Binding a Burkholderia desuccinylase-domain protein with a minibinder

The starting design is an 87-residue minibinder that lays its first strand alongside a strand of its target, a succinylglutamate desuccinylase/aspartoacylase domain-containing protein from Burkholderia. Every structure and binding outcome here is a computed prediction, not a laboratory measurement.

Target sequence: MISSADSGRDAAWLDDFLALTLAGGTPPAHAGECAAHAVRWRWLGDGLLQFEPVDATRRMQSVLVSAGVHGDESAPIELLSMLVRDIAHGALPLRCRLLVALGNPGAMRAGERYLDDDLNRLFGGRHAPLATSREAPRAAQLEAAASAFFATAGRARG

Starting design: SNAMIILIKQRRLKKPPSPEELEKAKLKVFELLKKLLELISDDATEEDEKLIEKYIEELLKMKEISEVQINPDADKNINLEEKDDDQ

Predicted starting complex, target first:
Amino acid sequence: MISSADSGRDAAWLDDFLALTLAGGTPPAHAGECAAHAVRWRWLGDGLLQFEPVDATRRMQSVLVSAGVHGDESAPIELLSMLVRDIAHGALPLRCRLLVALGNPGAMRAGERYLDDDLNRLFGGRHAPLATSREAPRAAQLEAAASAFFATAGRARG
Amino acid sequence: SNAMIILIKQRRLKKPPSPEELEKAKLKVFELLKKLLELISDDATEEDEKLIEKYIEELLKMKEISEVQINPDADKNINLEEKDDDQ
């Protein structure tokens, strides 16, 4: 098990989630605890990070927060990275299940609004006809991650 | 329901903001962040407000302060959609 105090190297990337994402990095562990063991985290893939209080109740809200569907919108992207850091440090106590999504990391790394197609137009299954678009697999990934995240909220009944 | 999707967006400025426009943007960002933190954390405490001020200060250092929009959509489907008011 990774503790935030004893496993800082394995979870140090939580201090700058944006830097990890811009580098295209895979963290050394994909799940752990942070905020003095008050919060569980799970890295779900490029730009996808889930938090949940260790003592979560079945009534707890599930909140998805996203930025960077357009990769050149720097302020919202930086803001999400600062929120991740402060949740991980315990400076911002978490009282919901939280999925943080940096929408289009490929476009973010390029400094562009989008790579091949505007990701926003590909949700709702619209990515299937655009098999050559780099945004198509991302849209599918985001839909699957969001669907799975909210499905577990429905299973936590109080 | 217990589900909520929040999209944080940035409005592009065509020119550098005046001091008055910048102050208005800071106040708007402060209020939006206060609502966000009340949602995911505790009610607006003095610690939350200090944290928000720190976020705004960091964004100003990067000269990236702009209008942040928070669009809660608890009743929408699970798709990540952007509103048409992108500037």
């Amino acid at each position: 098990m990774i503790s935030s105090a004893d496993s800082g190297r394995d979870a140090a990337w939580l201090d700058d989630f944006l830097a990890l994402t811009l580098a295209g990095g895979t963290p050394p562990a994909h799940a752990g605890e942070c905020a003095a063991h008050a919060v569980r985290w799970r890295w779900l893939g490029d730009g996808l990070l889930q938090f949940e209080p260790v003592d979560a109740t079945r009534r707890m809200q599930s909140v998805l927060v996203s930025a960077g569907v357009h990769g050149d919108e720097s302020a919202p992207i930086e803001l999400l990275s600062m929120l991740v850091r402060d949740i991980a440090h315990g400076a911002l106590p978490l009282r919901c299940r939280l999925l943080v999504a940096l929408g289009n990391p490929g476009a973010m790394r390029a400094g562009e609004r989008y790579l091949d197609d505007d990701l926003n137009r590909l949700f709702g299954g619209r990515h299937a006809p655009l098999a050559t678009s780099r945004e198509a697999p991302r849209a599918a990934q985001l839909e699957a991650a969001a669907s799975a995240f909210f499905a577990t909220a429905g299973r936590a009944r109080g | 329901s217990n589900a909520m999707i929040i999209l944080i967006k940035q409005r592009r400025l065509k020119k550098p903001p005046s001091p008055e426009e910048l102050e208005k943007a800071k106040l708007k960002v402060f209020e939006l962040l206060k609502k966000l933190l009340e949602l995911i954390s505790d009610d607006a405490t003095e610690e939350d407000e200090k944290l928000i001020e720190k976020y705004i200060e960091e964004l100003l250092k990067m000269k990236e302060i702009s209008e942040v929009q928070i669009n809660p959509d608890a009743d929408k489907n699970i798709n990540l959609e952007e509103k048409d008011d992108d500037q």

The binder's Asn2, Met4, Ile6 and Ile8 form backbone hydrogen bonds along target Ser62, Leu64 and Ser66. Side chains alternate between the faces of a strand, so binder Ala3 and Ile5 meet target Phe150 on one side, while binder Ile6 and Ile8 meet target Val65 on the other. The binder's helices cover a largely hydrophobic patch around target Leu79, Met82, Leu83 and Leu92, and its tail reaches target Asn120 and Phe123. Each candidate carries one or more swaps in the binder and is compared with the reference, the best design so far.

Q: D43L, L59V, L80N and E81D together: good idea or bad idea for binding?

A: Bad idea; predicted binding drops. Binder Leu43 gains a contact with target Pro93, but the shorter Val59 keeps only target Ala75 and loses Met82. In the binder's tail, Asn80 gives up the leucine's contact with target Phe123, and Asp81 loses a faint touch on target Asn120 and Phe123. Lost hydrophobic contact is a plausible cause, though no single swap can be blamed.

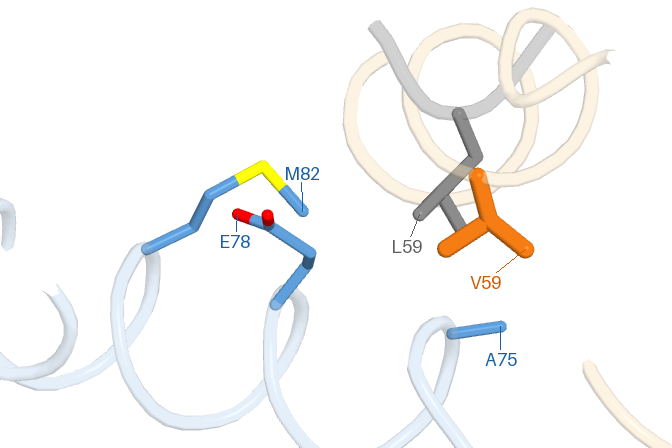
L59V beside target Ala75, Glu78 and Met82, with the old side chain gray, the new one orange and target residues blue. Throughout, dashed lines are the polar contacts of just the one model drawn; the text counts only contacts that most of the models share.

Q: Up, down or flat: how does I5A with E82D affect binding?

A: Down, in the prediction. Binder Ile5 rests against target Leu64 and Phe150, and alanine holds neither. Binder Glu82 hydrogen-bonds through its backbone to target Asn120, whereas Asp82 only grazes target His70 and Glu73. The binder shifts and loses its pairing with target Ser62, suggesting that one or both original residues help hold it in place.

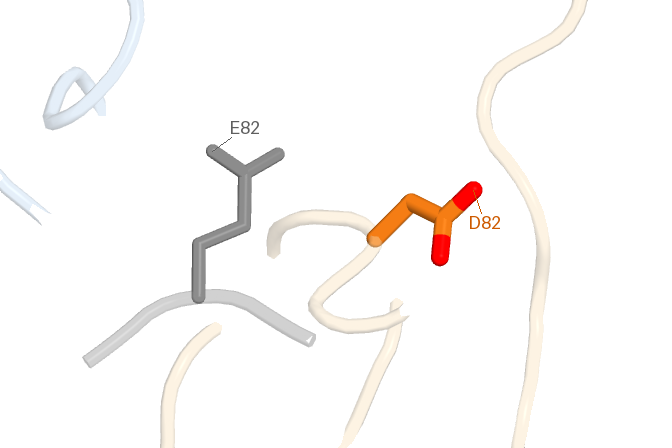
E82D, with the old binder laid onto the new pose and no target residue near enough to draw.

Q: Would I6M be considered an affinity-maturing change?

A: No, it erodes predicted affinity. Binder Ile6 sits against target Val63 and Val65 while its backbone pairs with target Leu64 and Ser66. Methionine keeps none of this, and the start of the strand comes away as the pose changes. Isoleucine is hydrophobic and branches next to the backbone, which probably suits this strand better than a long, flexible chain.

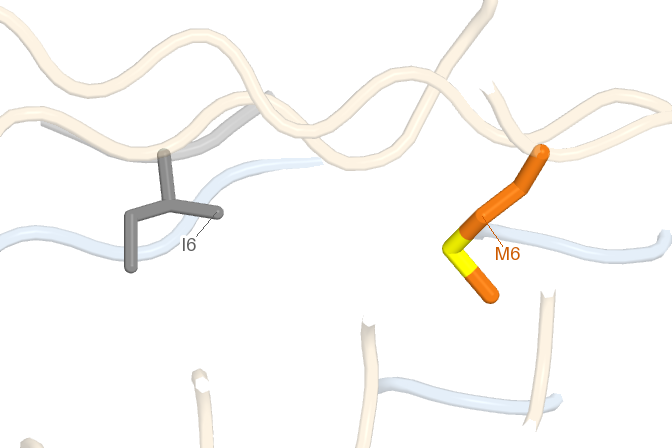
I6M, with the old binder laid onto the new pose and no target residue within drawing range.

Q: Y55R: good idea or bad idea?

A: Bad idea; modelled binding drops sharply. Tyr55, on the binder's second helix, lies across target Leu79, Met82 and Leu83 and hydrogen-bonds to target Asp86. Arginine forms a salt bridge with that aspartate, but abandons the hydrophobic patch and brings its positive charge near target Arg85. The salt bridge appears to be poor compensation for the aromatic ring.

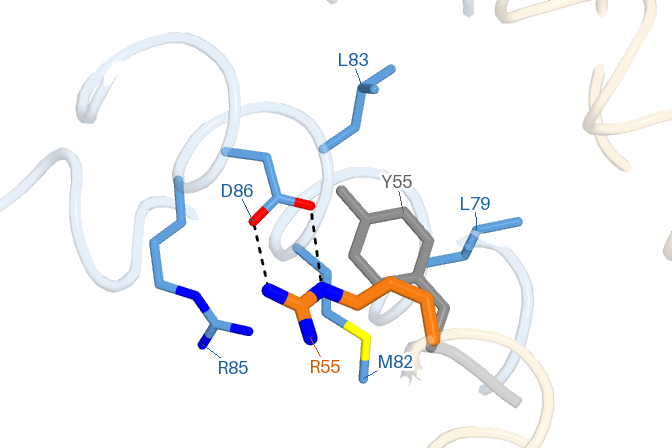
Y55R with target Leu79, Met82, Leu83, Arg85 and Asp86.

Q: Up, down or flat: what does L39Y do to binding?

A: Flat, as computed. Leu39, on the binder's first helix, leans on target Val63, while tyrosine only brushes target Gln61, Val63, Arg95 and Cys96. The leucine's contact seems dispensable, and the reference stays.

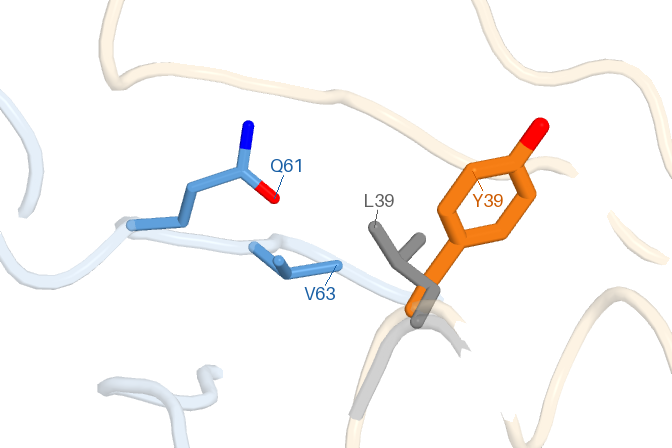
L39Y beside target Gln61 and Val63.

Q: Does I6T with I8L count as affinity maturation?

A: No, expected affinity falls. Both binder isoleucines pair with the target strand, and between them they cover target Val63, Val65, Pro76 and Leu79. In the shifted pose, binder Thr6 merely skims target Ala110 and Leu8 finds no lasting partner. Threonine keeps the branching near the backbone but is polar, while leucine is hydrophobic but branches farther out. Either could unsettle the strand.

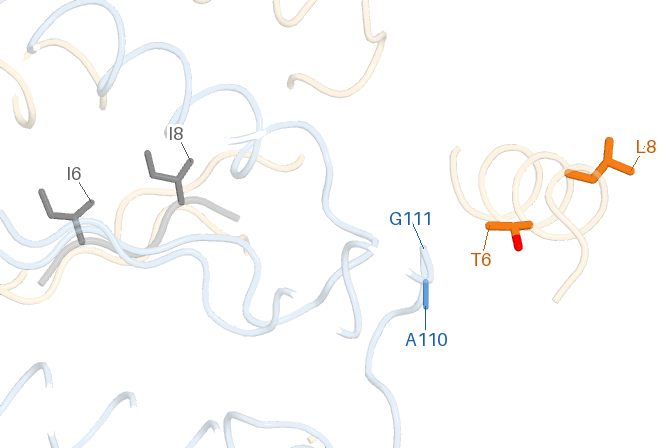
I8L and I6T with target Ala110 and Gly111, the old binder laid onto the new pose.

Q: I6L, L33P, N79L and D86S: good idea or bad idea for binding?

A: Bad idea; predicted binding falls steeply, and the binder cannot be placed reliably. In the reference, binder Ile6 pairs with the target strand, Leu33 meets target Leu79, Asp86 forms a salt bridge with target Arg113, and Asn79 has no steady partner. Proline may disrupt the first helix and leucine may fit the strand poorly, but these effects cannot be separated.

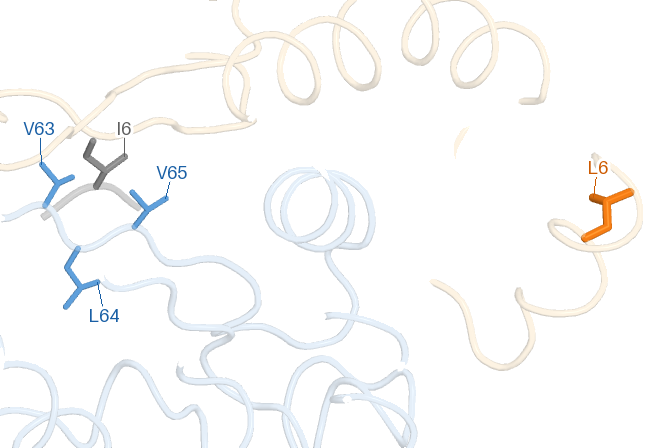
I6L with target Val63, Leu64 and Val65, the candidate laid onto the earlier design's pose.

Q: Up, down or flat for N2W with M4I?

A: Flat, by prediction. Binder Trp2 trades a hydrogen bond to the backbone of target Arg59 for contact with target Gln61, and binder Ile4 adds contact with target Val63. Both keep their backbone pairing, which may matter more here than side-chain identity. Neither swap is kept.

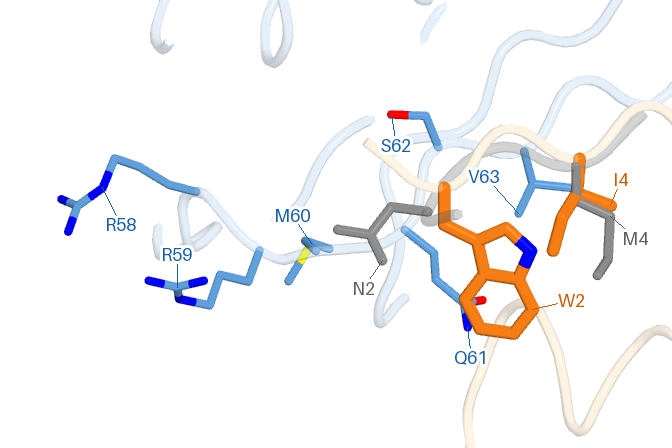
M4I and N2W along target Arg58, Arg59, Met60, Gln61, Ser62 and Val63.

Q: Would R12K, F30L, L39K and N79D together mature affinity?

A: No, they erode modelled affinity severely. Binder Lys12 loses the arginine's salt bridge with target Asp72, and binder Lys39 leaves target Val63 for glancing contact with Gln61 and Cys96. Binder positions 30 and 79 have no firm hold on the target before or after. The lost contacts may contribute, but so might changes within the binder's own fold.

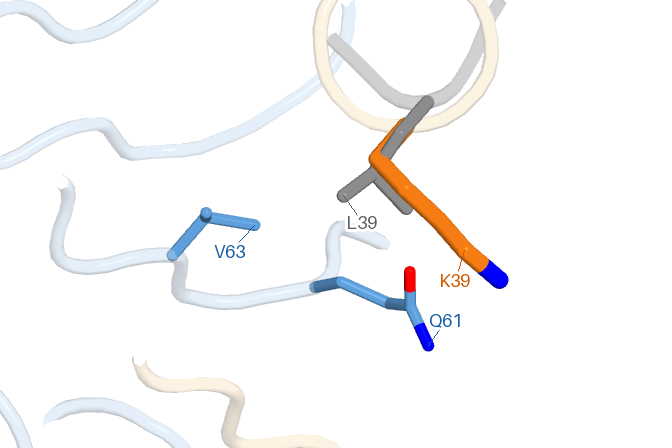
L39K beside target Gln61 and Val63.

Q: E81L: good idea or bad idea?

A: Bad idea; computed binding drops a long way. Binder Glu81 only lightly touches target Asn120 and Phe123, and leucine makes no stable contact. Yet the whole binder moves, pulling its Ile5 off target Leu64 and Phe150. The tail may prefer a polar residue here, but the local contacts do not explain so large a loss.

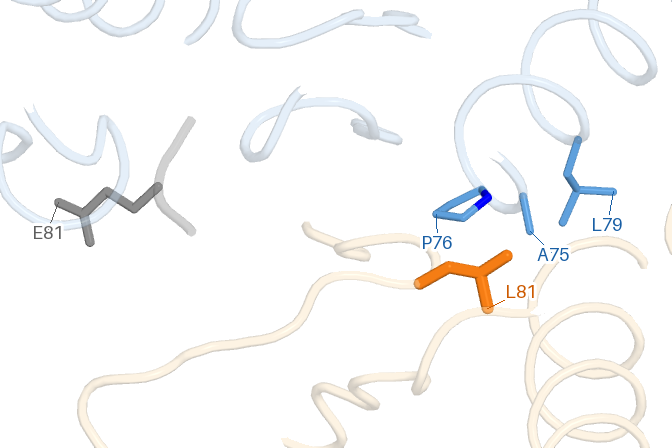
E81L with target Ala75, Pro76 and Leu79, the old binder laid onto the new pose.

Q: Up, down or flat: how does L7N with D86Y affect binding?

A: Up, in the prediction, and this candidate becomes the reference. Binder Asn7 hydrogen-bonds to target Ser66, which leucine only grazes. Binder Tyr86 gives up the aspartate's salt bridge with target Arg113 for a faint touch. The pose shifts, bringing binder Leu22 and Lys26 onto target Ala75 while binder Leu33 leaves target Leu79. Either swap, or the reseating they produce together, could account for the gain.

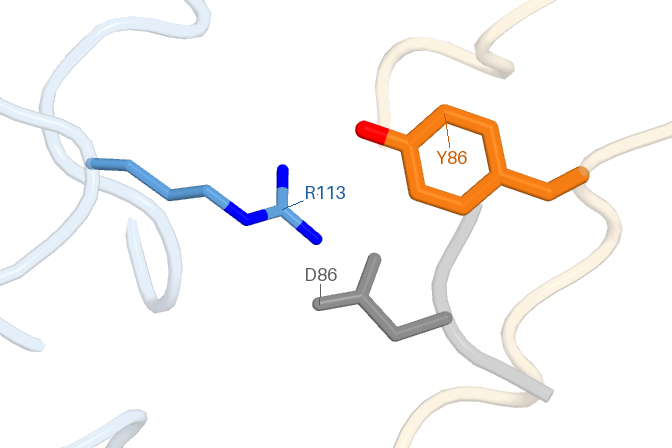
D86Y with target Arg113, the old binder laid onto the new pose.

Q: Is E81K an affinity-maturing change?

A: No, predicted affinity stays flat. In the new reference, binder Glu81 forms a salt bridge with target Arg126, and lysine puts a like charge there instead. That the reversal matters so little suggests this pairing contributes little, as is common for salt bridges on flexible loops. The reference is unchanged.

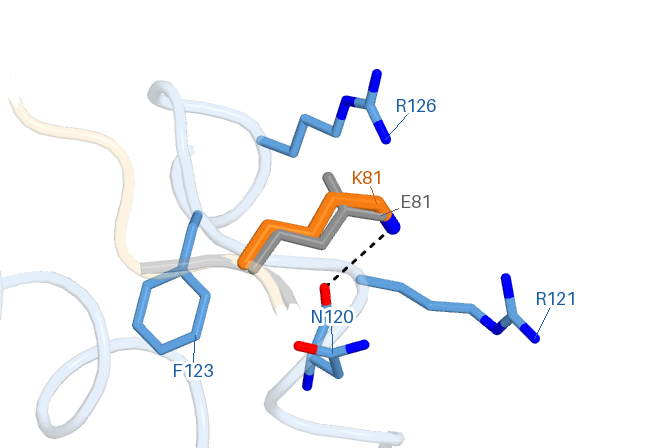
E81K with target Asn120, Arg121, Phe123 and Arg126.

Q: A3V with I78V: good idea or bad idea for binding?

A: Neither, really. Modelled binding holds steady, and the swaps are dropped. Both binder positions keep their contact with target Phe150, although Val78 no longer reaches target Ala146. Modest changes in size seem acceptable while that ring stays covered.

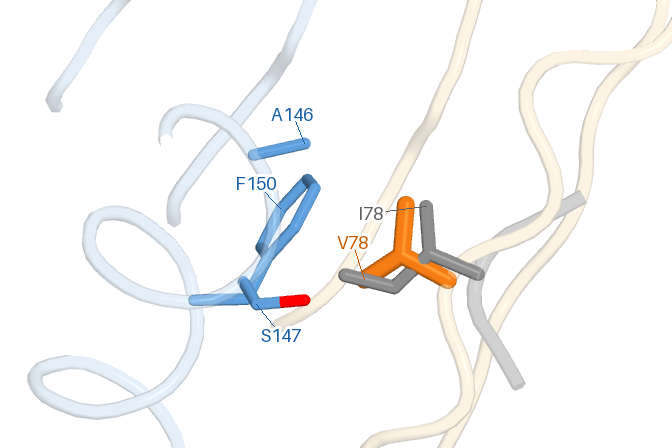
I78V with target Ala146, Ser147 and Phe150.

Q: Up, down or flat for N7L, L39K, E49L and E81K together?

A: Up, as computed, and all four pass into the new reference. Restoring binder Leu7 removes the hydrogen bond to target Ser66, and binder Lys81 again replaces the salt bridge to target Arg126 with a like charge. Binder positions 39 and 49 make no steady target contact either way. These contacts do not explain the gain. Leucine generally suits strands better than asparagine, so a steadier binder fold is one possibility.

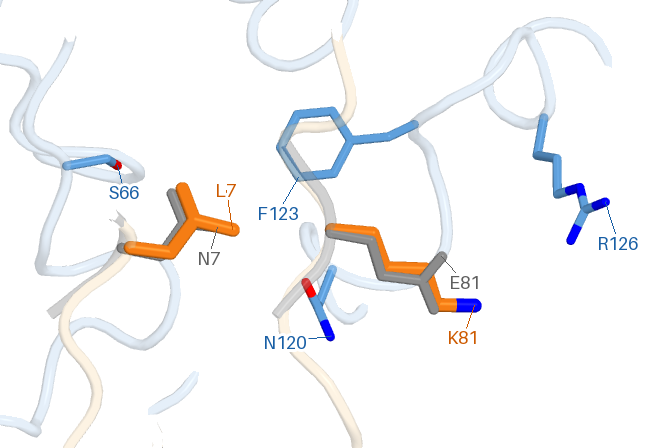
E81K and N7L with target Ser66, Asn120, Phe123 and Arg126.

Q: Would K24A be considered affinity-maturing?

A: No, expected affinity stays flat. At this position on the binder's first helix, neither lysine nor alanine engages the target, so there is probably little to gain or lose. The swap is not kept.

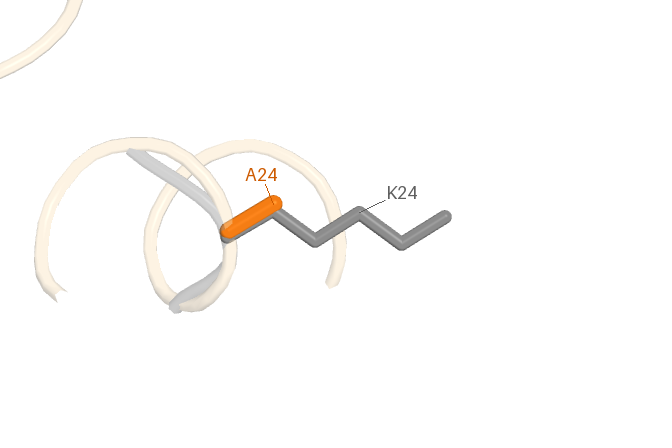
K24A, with no target residue close enough to draw.

Q: S66I: good idea or bad idea?

A: Good idea; predicted affinity rises, and this becomes the reference. Ser66, on the binder's second strand, has no lasting target contact, and isoleucine only just reaches target Ala75 and Pro76. Elsewhere, binder Lys26 gains target Met82 and binder Phe30 gains target Leu79, while some tail contact with target Ser147 and Phe150 is lost. The benefit may be indirect, with a hydrophobic, strand-favoring residue helping to seat the first helix.

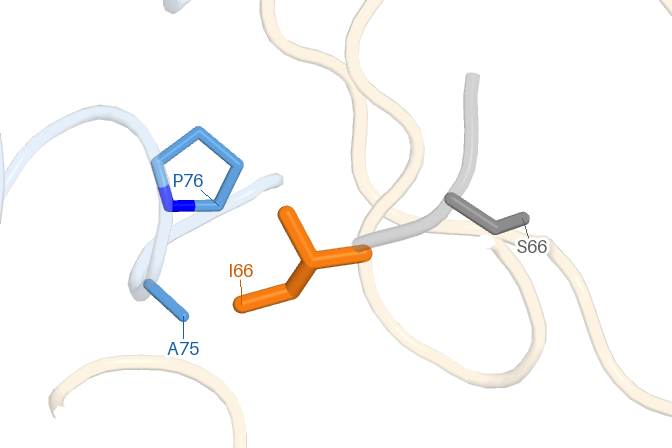
S66I with target Ala75 and Pro76, the old binder laid onto the new pose.

Q: Up, down or flat: what does F30M do?

A: Flat, in the model. Binder Phe30 now nestles against target Leu79, Met82 and Leu83, and methionine reaches the same residues. Hydrophobic bulk appears sufficient here without an aromatic ring. The reference keeps phenylalanine.

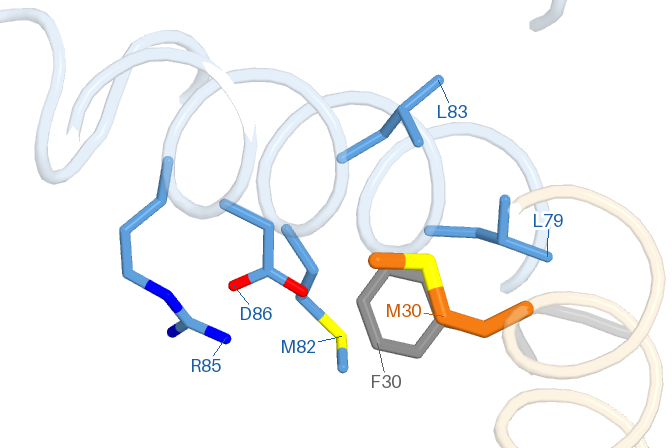
F30M with target Leu79, Met82, Leu83, Arg85 and Asp86.

Q: Does I5V mature affinity?

A: No, predicted affinity holds level, and the swap is left out. Binder Val5 preserves the contacts with target Leu64 and Phe150 that the earlier alanine candidate lacks, so it seems large enough. A salt bridge between binder Asp43 and target Arg95 disappears without evident cost.

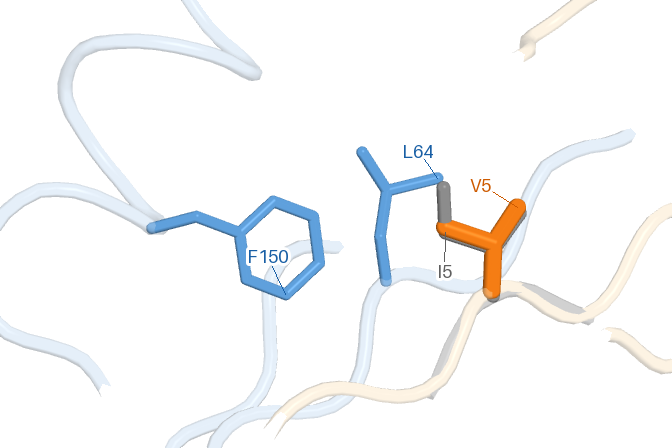
I5V with target Leu64 and Phe150.

The best design overall is the S66I candidate, which differs from the start by L39K, E49L, S66I, E81K and D86Y, with position 7 back to leucine. It is predicted to bind far better than the starting design, and its interface is modelled with confidence.

Final design: SNAMIILIKQRRLKKPPSPEELEKAKLKVFELLKKLLEKISDDATEEDLKLIEKYIEELLKMKEIIEVQINPDADKNINLKEKDDYQ

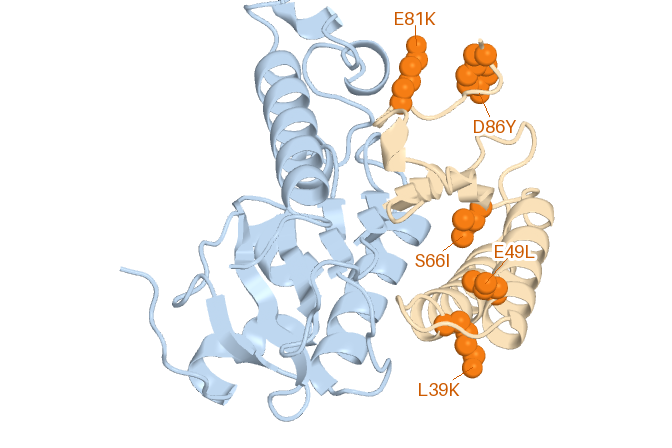
The whole final complex, with the target pale blue, the binder pale orange and side chains that differ from the start as orange spheres.

The predictions favor a binder whose first strand pairs with target Ser62, Leu64 and Ser66. On one face, isoleucines at binder positions 6 and 8 cover target Val63, Val65, Pro76 and Leu79. On the other, isoleucine or valine at position 5 covers target Leu64 and Phe150. Binder positions 2 to 4 tolerate the changes tried, and binder Gln10 extends the hydrogen bonding to target Glu73, Ser74 and Ala75.

They also favor hydrophobic cover over target Leu79, Met82, Leu83 and Leu92. Binder Tyr55 supplies much of it in the starting pose. In the final pose the first helix does so, through Leu37 and a bulky residue at position 30, either phenylalanine or methionine, while binder Lys26 and Lys34 form salt bridges with target Glu78 and Asp86. Isoleucine is preferred to serine at binder position 66. In the tail, binder Ile78 and Leu80 provide hydrophobic contact with target Phe150 and Phe123.

The predictions argue against methionine at binder position 6, arginine in place of Tyr55 and leucine at position 81, where either charge is tolerated. Less certainly, since these swaps come in groups, they argue against alanine at position 5, a polar residue at position 80 and proline in the first helix. Overall, they favor preserving strand pairing and hydrophobic cover over securing any one salt bridge.